Mutating a minibinder against a C-type lectin domain

A tyrosine on a surface loop is the landmark of this site, with more tyrosines and a mix of charged residues around it. It belongs to a C-type lectin domain-containing protein from Scleropages formosus, the Asian arowana, and the sequence may cover just one domain.

Target: MTLMLFLFDSWNPCFKFLHLYLPADLCGPCPWGWQRLNSKCYYISKHGKLHWDDSKQYCSKHRAHLVIINSEEEKNFINKHITRDYWIGLYREARMSAWTWVDNTPLGENRFWQKGQPDNRYHYEECAISNAAGWKSKNCYSDSFWVCETEALIF

Starting binder, 71 residues: PPRGIDEIENPDLLTDEQIEMMLHALEQDDDTSEEDLALIRSYDPNDPASKERQKQLLLRIAQERRARRAQ

All structures and binding outcomes here were computed, and none was measured. The binder's first helix lay across that tyrosine, target Y141, and reached target Y124, E125 and N139. A script chose each round's mutations and applied them to the parent, meaning the best design so far.

Round 1 was M22F, at a first-helix methionine that packed against target Y141. With it, the binder was predicted to rank far above the parent. The phenylalanine kept the same partner, and a rigid aromatic ring probably fitted the tyrosine better than a flexible methionine. Binder P2 and D6 lost hydrogen bonds, but the result was favorable regardless, and F22 was carried forward.

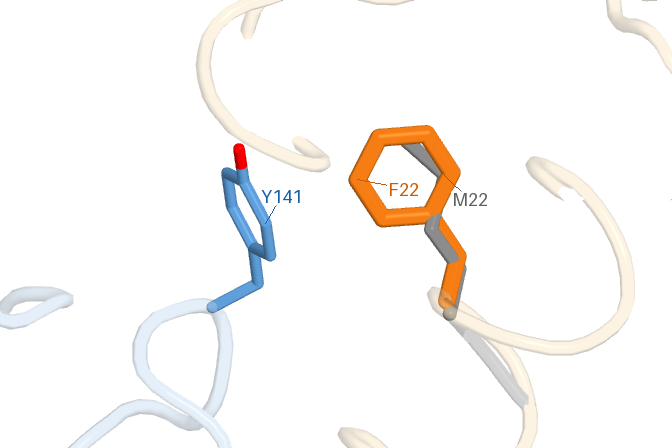
M22F beside target Y141, with the old side chain in gray, the new one in orange and target residues in blue. Only one of the repeated predictions is pictured each time, with dashes for its possible hydrogen bonds; a bond that most other predictions lack is treated as absent in the text.

Round 2 tried E34A in the second helix, where the glutamate had no lasting contact with the target. Edited this way, the binder was expected to bind about as strongly. The alanine made no contact either. Binder E20 picked up a hydrogen bond to target Y124, with no apparent benefit, and the parent stayed.

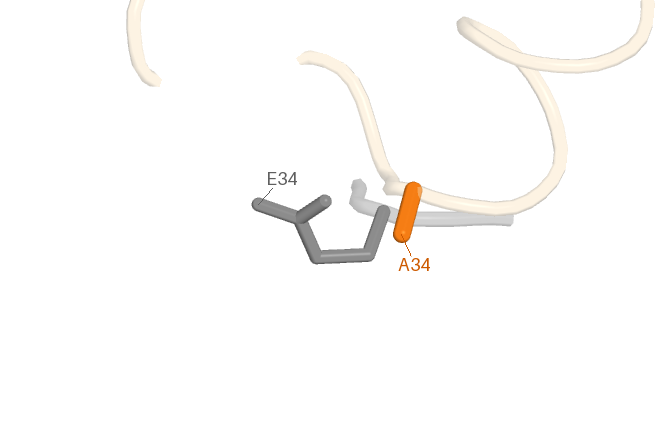
E34A, with no target residue close enough to draw.

Round 3 was H24Q. This first-helix histidine packed against target Y124 and E125 and hydrogen-bonded to N139. Swapping in glutamine left predicted binding much like the parent's. It kept the Y124 and N139 contacts and traded the E125 packing for a hydrogen bond to the backbone of target H123. A polar side chain of similar reach could apparently do the job, though H24 was retained.

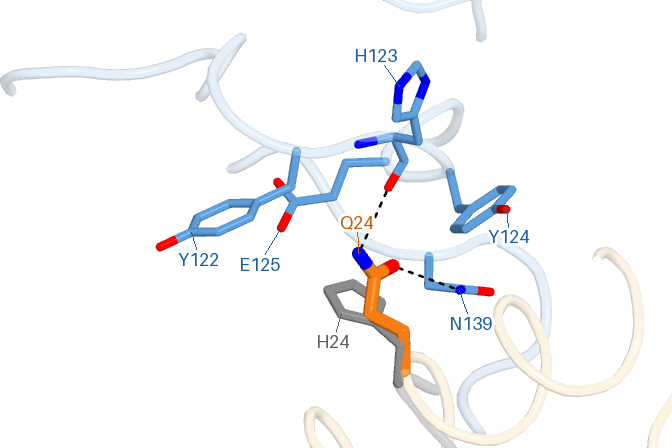
H24Q among target Y122, H123, Y124, E125 and N139.

Round 4 combined E17K and F22L in the first helix. E17 only grazed target Y124, while F22 rested on Y141. The pair ranked far below the parent in the prediction and was dropped. Lysine still grazed Y124, and leucine still met Y141. Losing the aromatic ring would fit round 1, but the charge reversal could also have contributed.

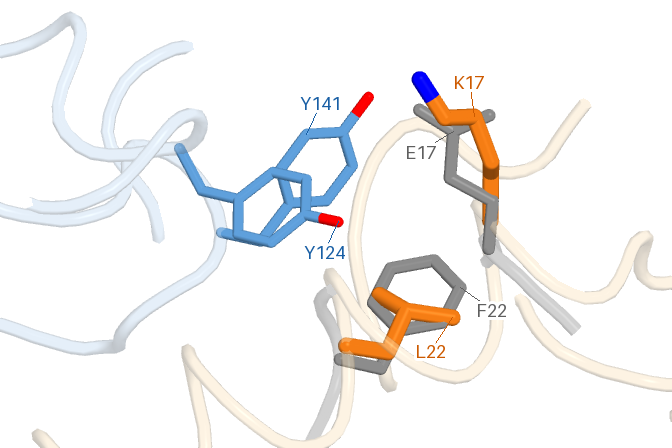
F22L and E17K with target Y124 and Y141.

Round 5 paired I5A with R69A. I5, in the N-terminal loop, brushed target Y141, and R69, in the third helix, formed salt bridges with target D54 and D143. So edited, the binder was expected to bind much less strongly. A5 still brushed the tyrosine, but A69 reached nothing, and binder D29 lost its hold on target S142. Removing a positive charge from an acidic patch was the likelier cause, although neither mutation was tested alone. Both were discarded.

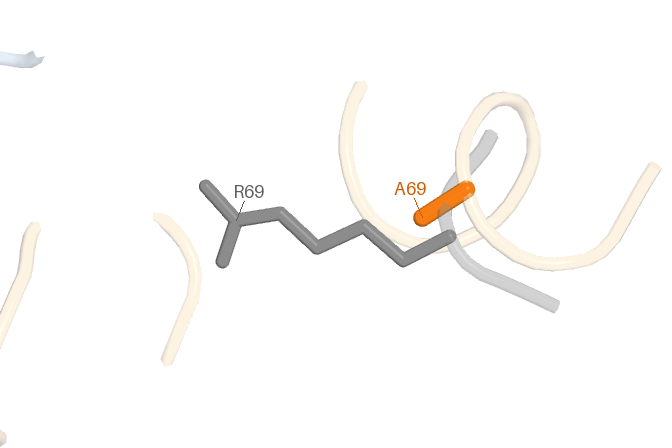
R69A, with the old binder laid onto the new pose and no target residue near enough to draw.

Round 6 brought L23G in the first helix and L39I in the second. Neither leucine had a steady target contact. Swapping both gave a stronger predicted binder, which became the parent. The new residues also stayed off the target. Binder E20 gained its bond to target Y124, but it had done so in rounds without improvement too, so the contacts did not explain this result.

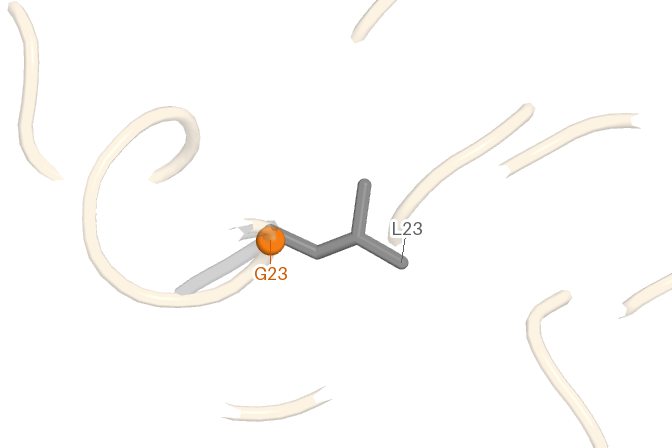
L23G, with no target residue within drawing range.

Round 7 changed two loop residues, R3Y and D29K. The backbone of R3 hydrogen-bonded to target H51, and D29 bonded to target S142 and the backbone of D143. With these mutations, the binder fell far below the parent in predicted rank and was set aside. No reliable pose emerged. Lysine cannot accept hydrogen bonds as aspartate does, but the tyrosine may equally have been responsible.

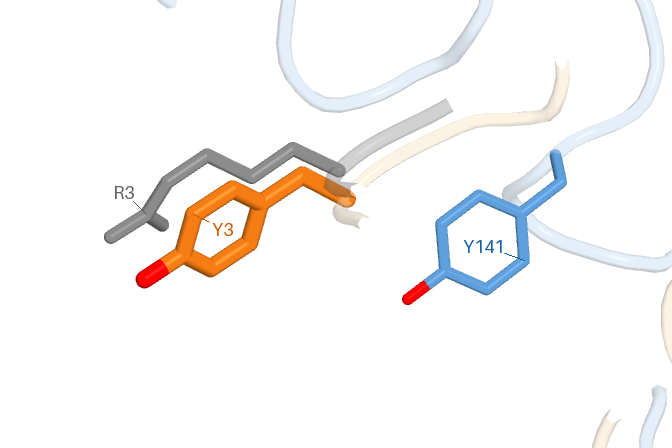
R3Y shown with target Y141.

Round 8 was Q28D, at the end of the first helix. The glutamine hydrogen-bonded to target E125 and the backbone of N139, and packed against K138. The mutant was expected to bind less strongly. Aspartate kept the K138 and N139 contacts but put a negative charge beside E125, and neighboring binder D29 lost its bonds to target S142 and D143. Trading a hydrogen bond for repulsion probably explained the decline, and Q28 stayed.

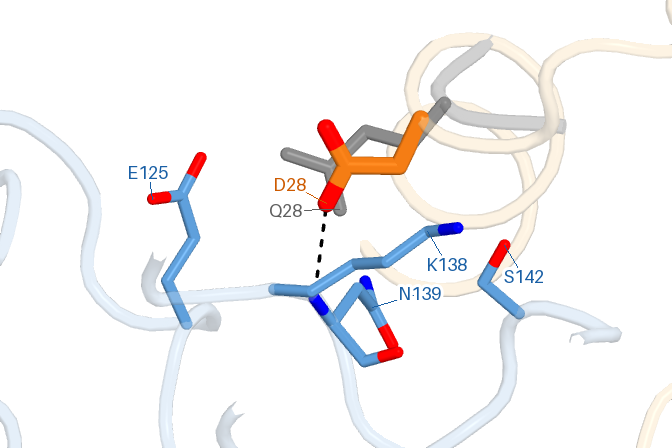
Q28D among target E125, K138, N139 and S142.

Round 9 tried S33P, at a loop serine that made no sustained target contact. With proline swapped in, modelled binding ended up about level with the parent's. The interface contacts were unchanged, suggesting that this loop tolerated stiffening. The mutation was not kept.

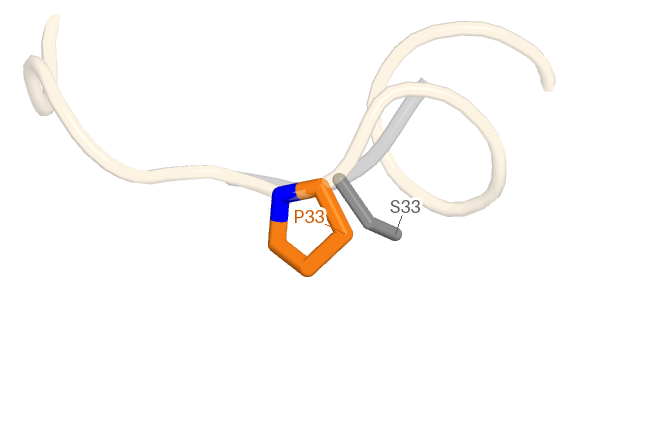
S33P, with no target residue near enough to show.

Round 10 combined H24I and D31K. H24 sat against target Y124, E125 and N139, and D31, in the loop after the first helix, had a salt bridge with target K49. Together they put the binder far below the parent in predicted rank, and both were dropped. The model could not place it with confidence. Isoleucine lacks a hydrogen-bonding group for N139, and lysine would face another lysine, so either could have done the damage.

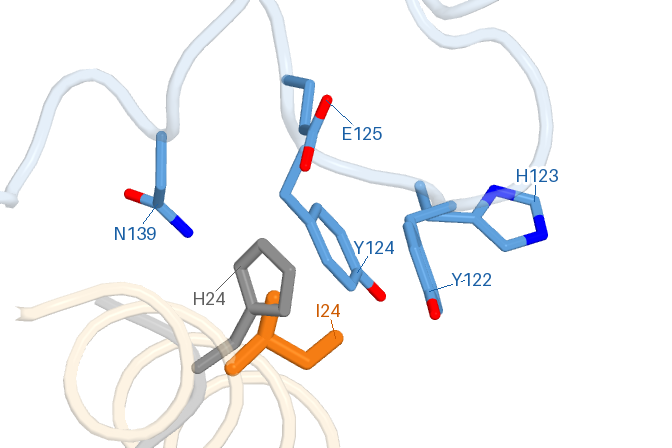
H24I with target Y122, H123, Y124, E125 and N139.

Round 11 was D6G, at an N-terminal loop aspartate lying close to the like charge of target D54. The edited binder was expected to bind about as strongly as the parent, which stayed. Glycine made no steady contact and removed that repulsion, while binder D29 came near target D143. The original repulsion may simply have cost little.

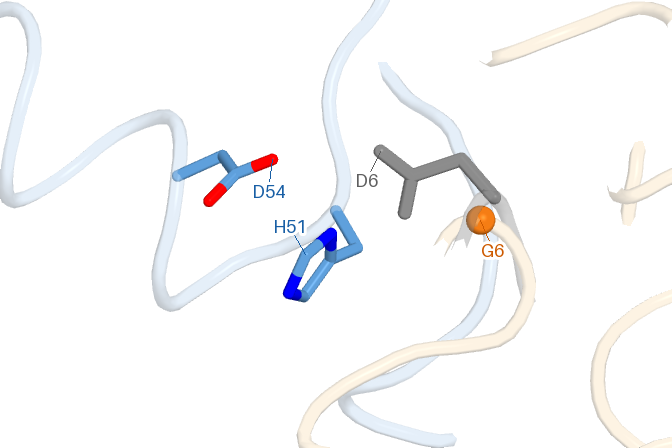
D6G near target H51 and D54.

Round 12 tried Q28L, replacing the glutamine that bridged target E125 and N139 while leaning on K138. Swapping in leucine produced a far weaker predicted binder, which was discarded. It still packed against K138, but both hydrogen bonds were gone. Aspartate had kept the N139 bond and suffered less, which suggested that polar bonding mattered more here than filling space.

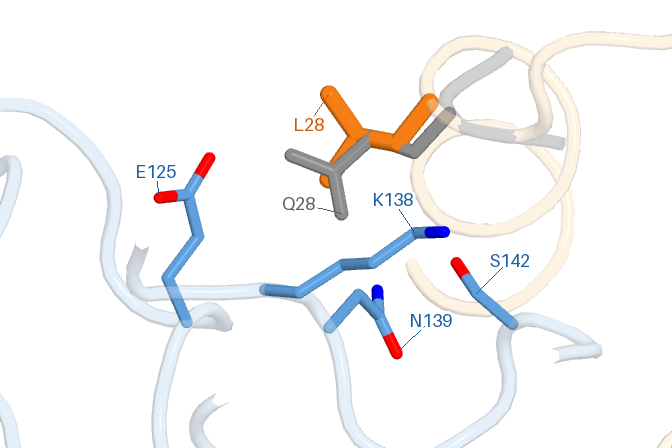
Q28L among target E125, K138, N139 and S142.

Round 13 was H24Y, at the histidine lying against target Y124 and E125 and bonded to N139. With tyrosine, the predicted rank was far below the parent's, so H24 stayed. There was no trustworthy pose to inspect. Since glutamine had been tolerated, the larger ring may have crowded the site or put its polar group in the wrong place.

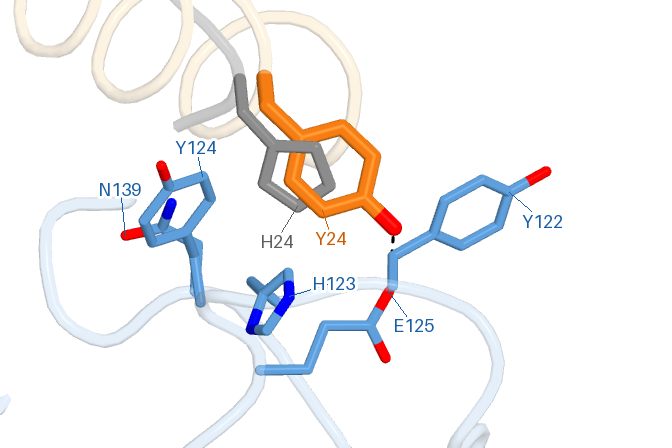
H24Y among target Y122, H123, Y124, E125 and N139.

Round 14 tried R3V, at the arginine whose backbone bonded to target H51. This binder was expected to bind much less strongly and was dropped. The pose shifted, putting valine against target Y124 and Y141 with a backbone bond to N139, while binder M21 lost its own bond to N139. Arginine, which had reached target D53 in the starting design, may have helped steer the tail away from the helix's site.

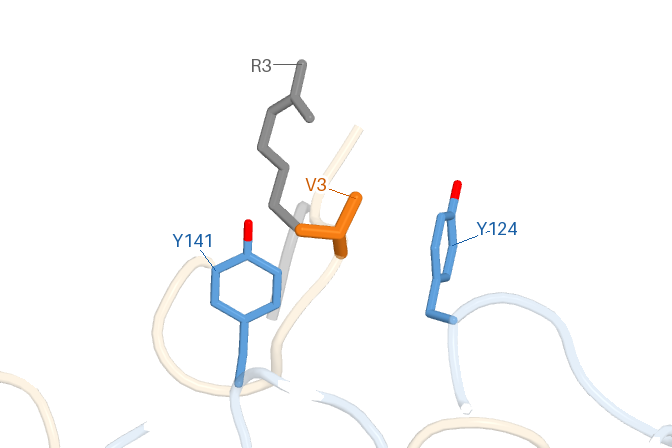
R3V with target Y124 and Y141, the old binder laid onto the new pose.

Round 15 was I61R, at a third-helix isoleucine with no stable target contact. Swapping in arginine gave a stronger predicted binder, and it became the parent. R61 made no steady contact itself, but binder R65 gained a hydrogen bond to the backbone of target Y141, and R69 packed against target L50. The helix may have seated better, or the added charge may have suited the acidic patch from a distance.

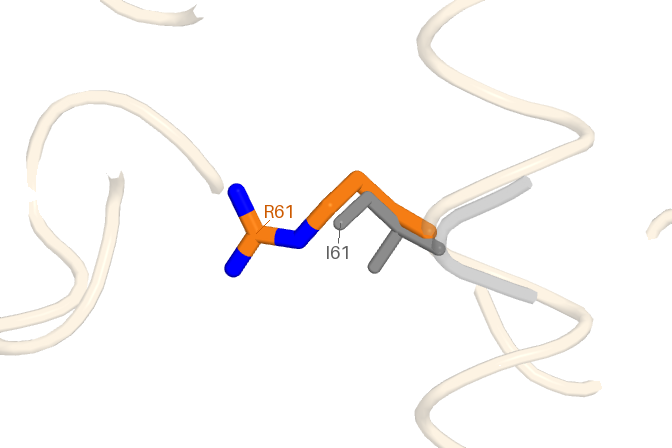
I61R, with no target residue close enough to appear.

Round 16 tried R65E. This third-helix arginine packed against target D143, formed a salt bridge with it, and bonded to the Y141 backbone. With glutamate, the binder was predicted to rank below the parent, so R65 stayed. Attraction to D143 became repulsion, the likely cause, and binder D29 lost its hydrogen bonds. New salt bridges from the binder's acidic loop to target K49 and R84 did not compensate.

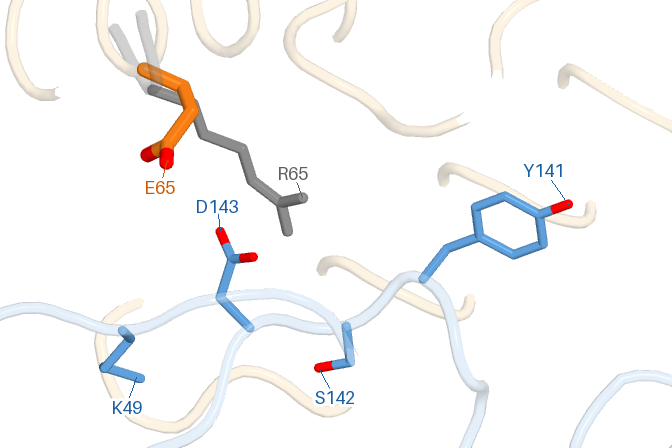
R65E with target K49, Y141, S142 and D143.

Round 17 combined I5S and Q28L. I5 lightly touched target Y141, and Q28 held target E125, K138 and N139. The edited binder was expected to bind far less strongly and was not kept. No dependable pose was found. Q28L alone had been very costly, so it could account for this, leaving the serine's effect unknown.

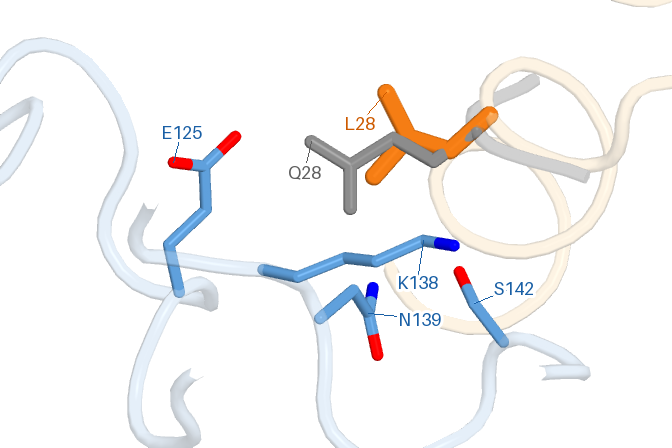
Q28L with target E125, K138, N139 and S142.

The best design came from round 15 and carried M22F, L23G, L39I and I61R. It was predicted to bind far better than the start, with a confidently modelled interface.

Final binder: PPRGIDEIENPDLLTDEQIEMFGHALEQDDDTSEEDLAIIRSYDPNDPASKERQKQLLLRRAQERRARRAQ

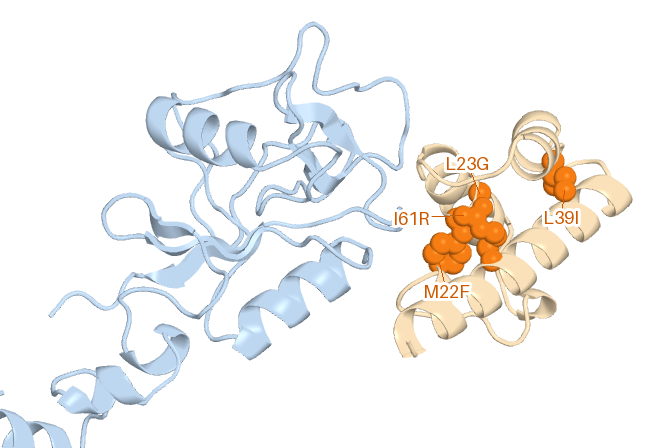
The final complex, with the target in pale blue, the binder in pale orange and side chains that differ from the start as orange spheres.

For this target, the predictions favored a helix laid over its tyrosines, with an aromatic ring at binder position 22 against target Y141. Binder M21 and A25 packed alongside in the models, though neither was varied. Position 24 suited a medium-sized polar residue, histidine or glutamine, bonding to target N139. Position 28 favored glutamine, whose neutral amide could link target E125 and N139.

Around that core, the predictions favored complementary charge: arginine at binder position 65 facing target D143, and arginine at 61 nearby. Less certainly, they supported keeping R69 by target D54 and D143, and the binder's acidic loop by target S142, K49 and R84. Binder R3 was best left near target H51 and D53, while positions 6, 33 and 34 tolerated the changes tried. The choices they disfavored were an acid at 28 or 65, leucine at 28, tyrosine at 24 and valine at 3.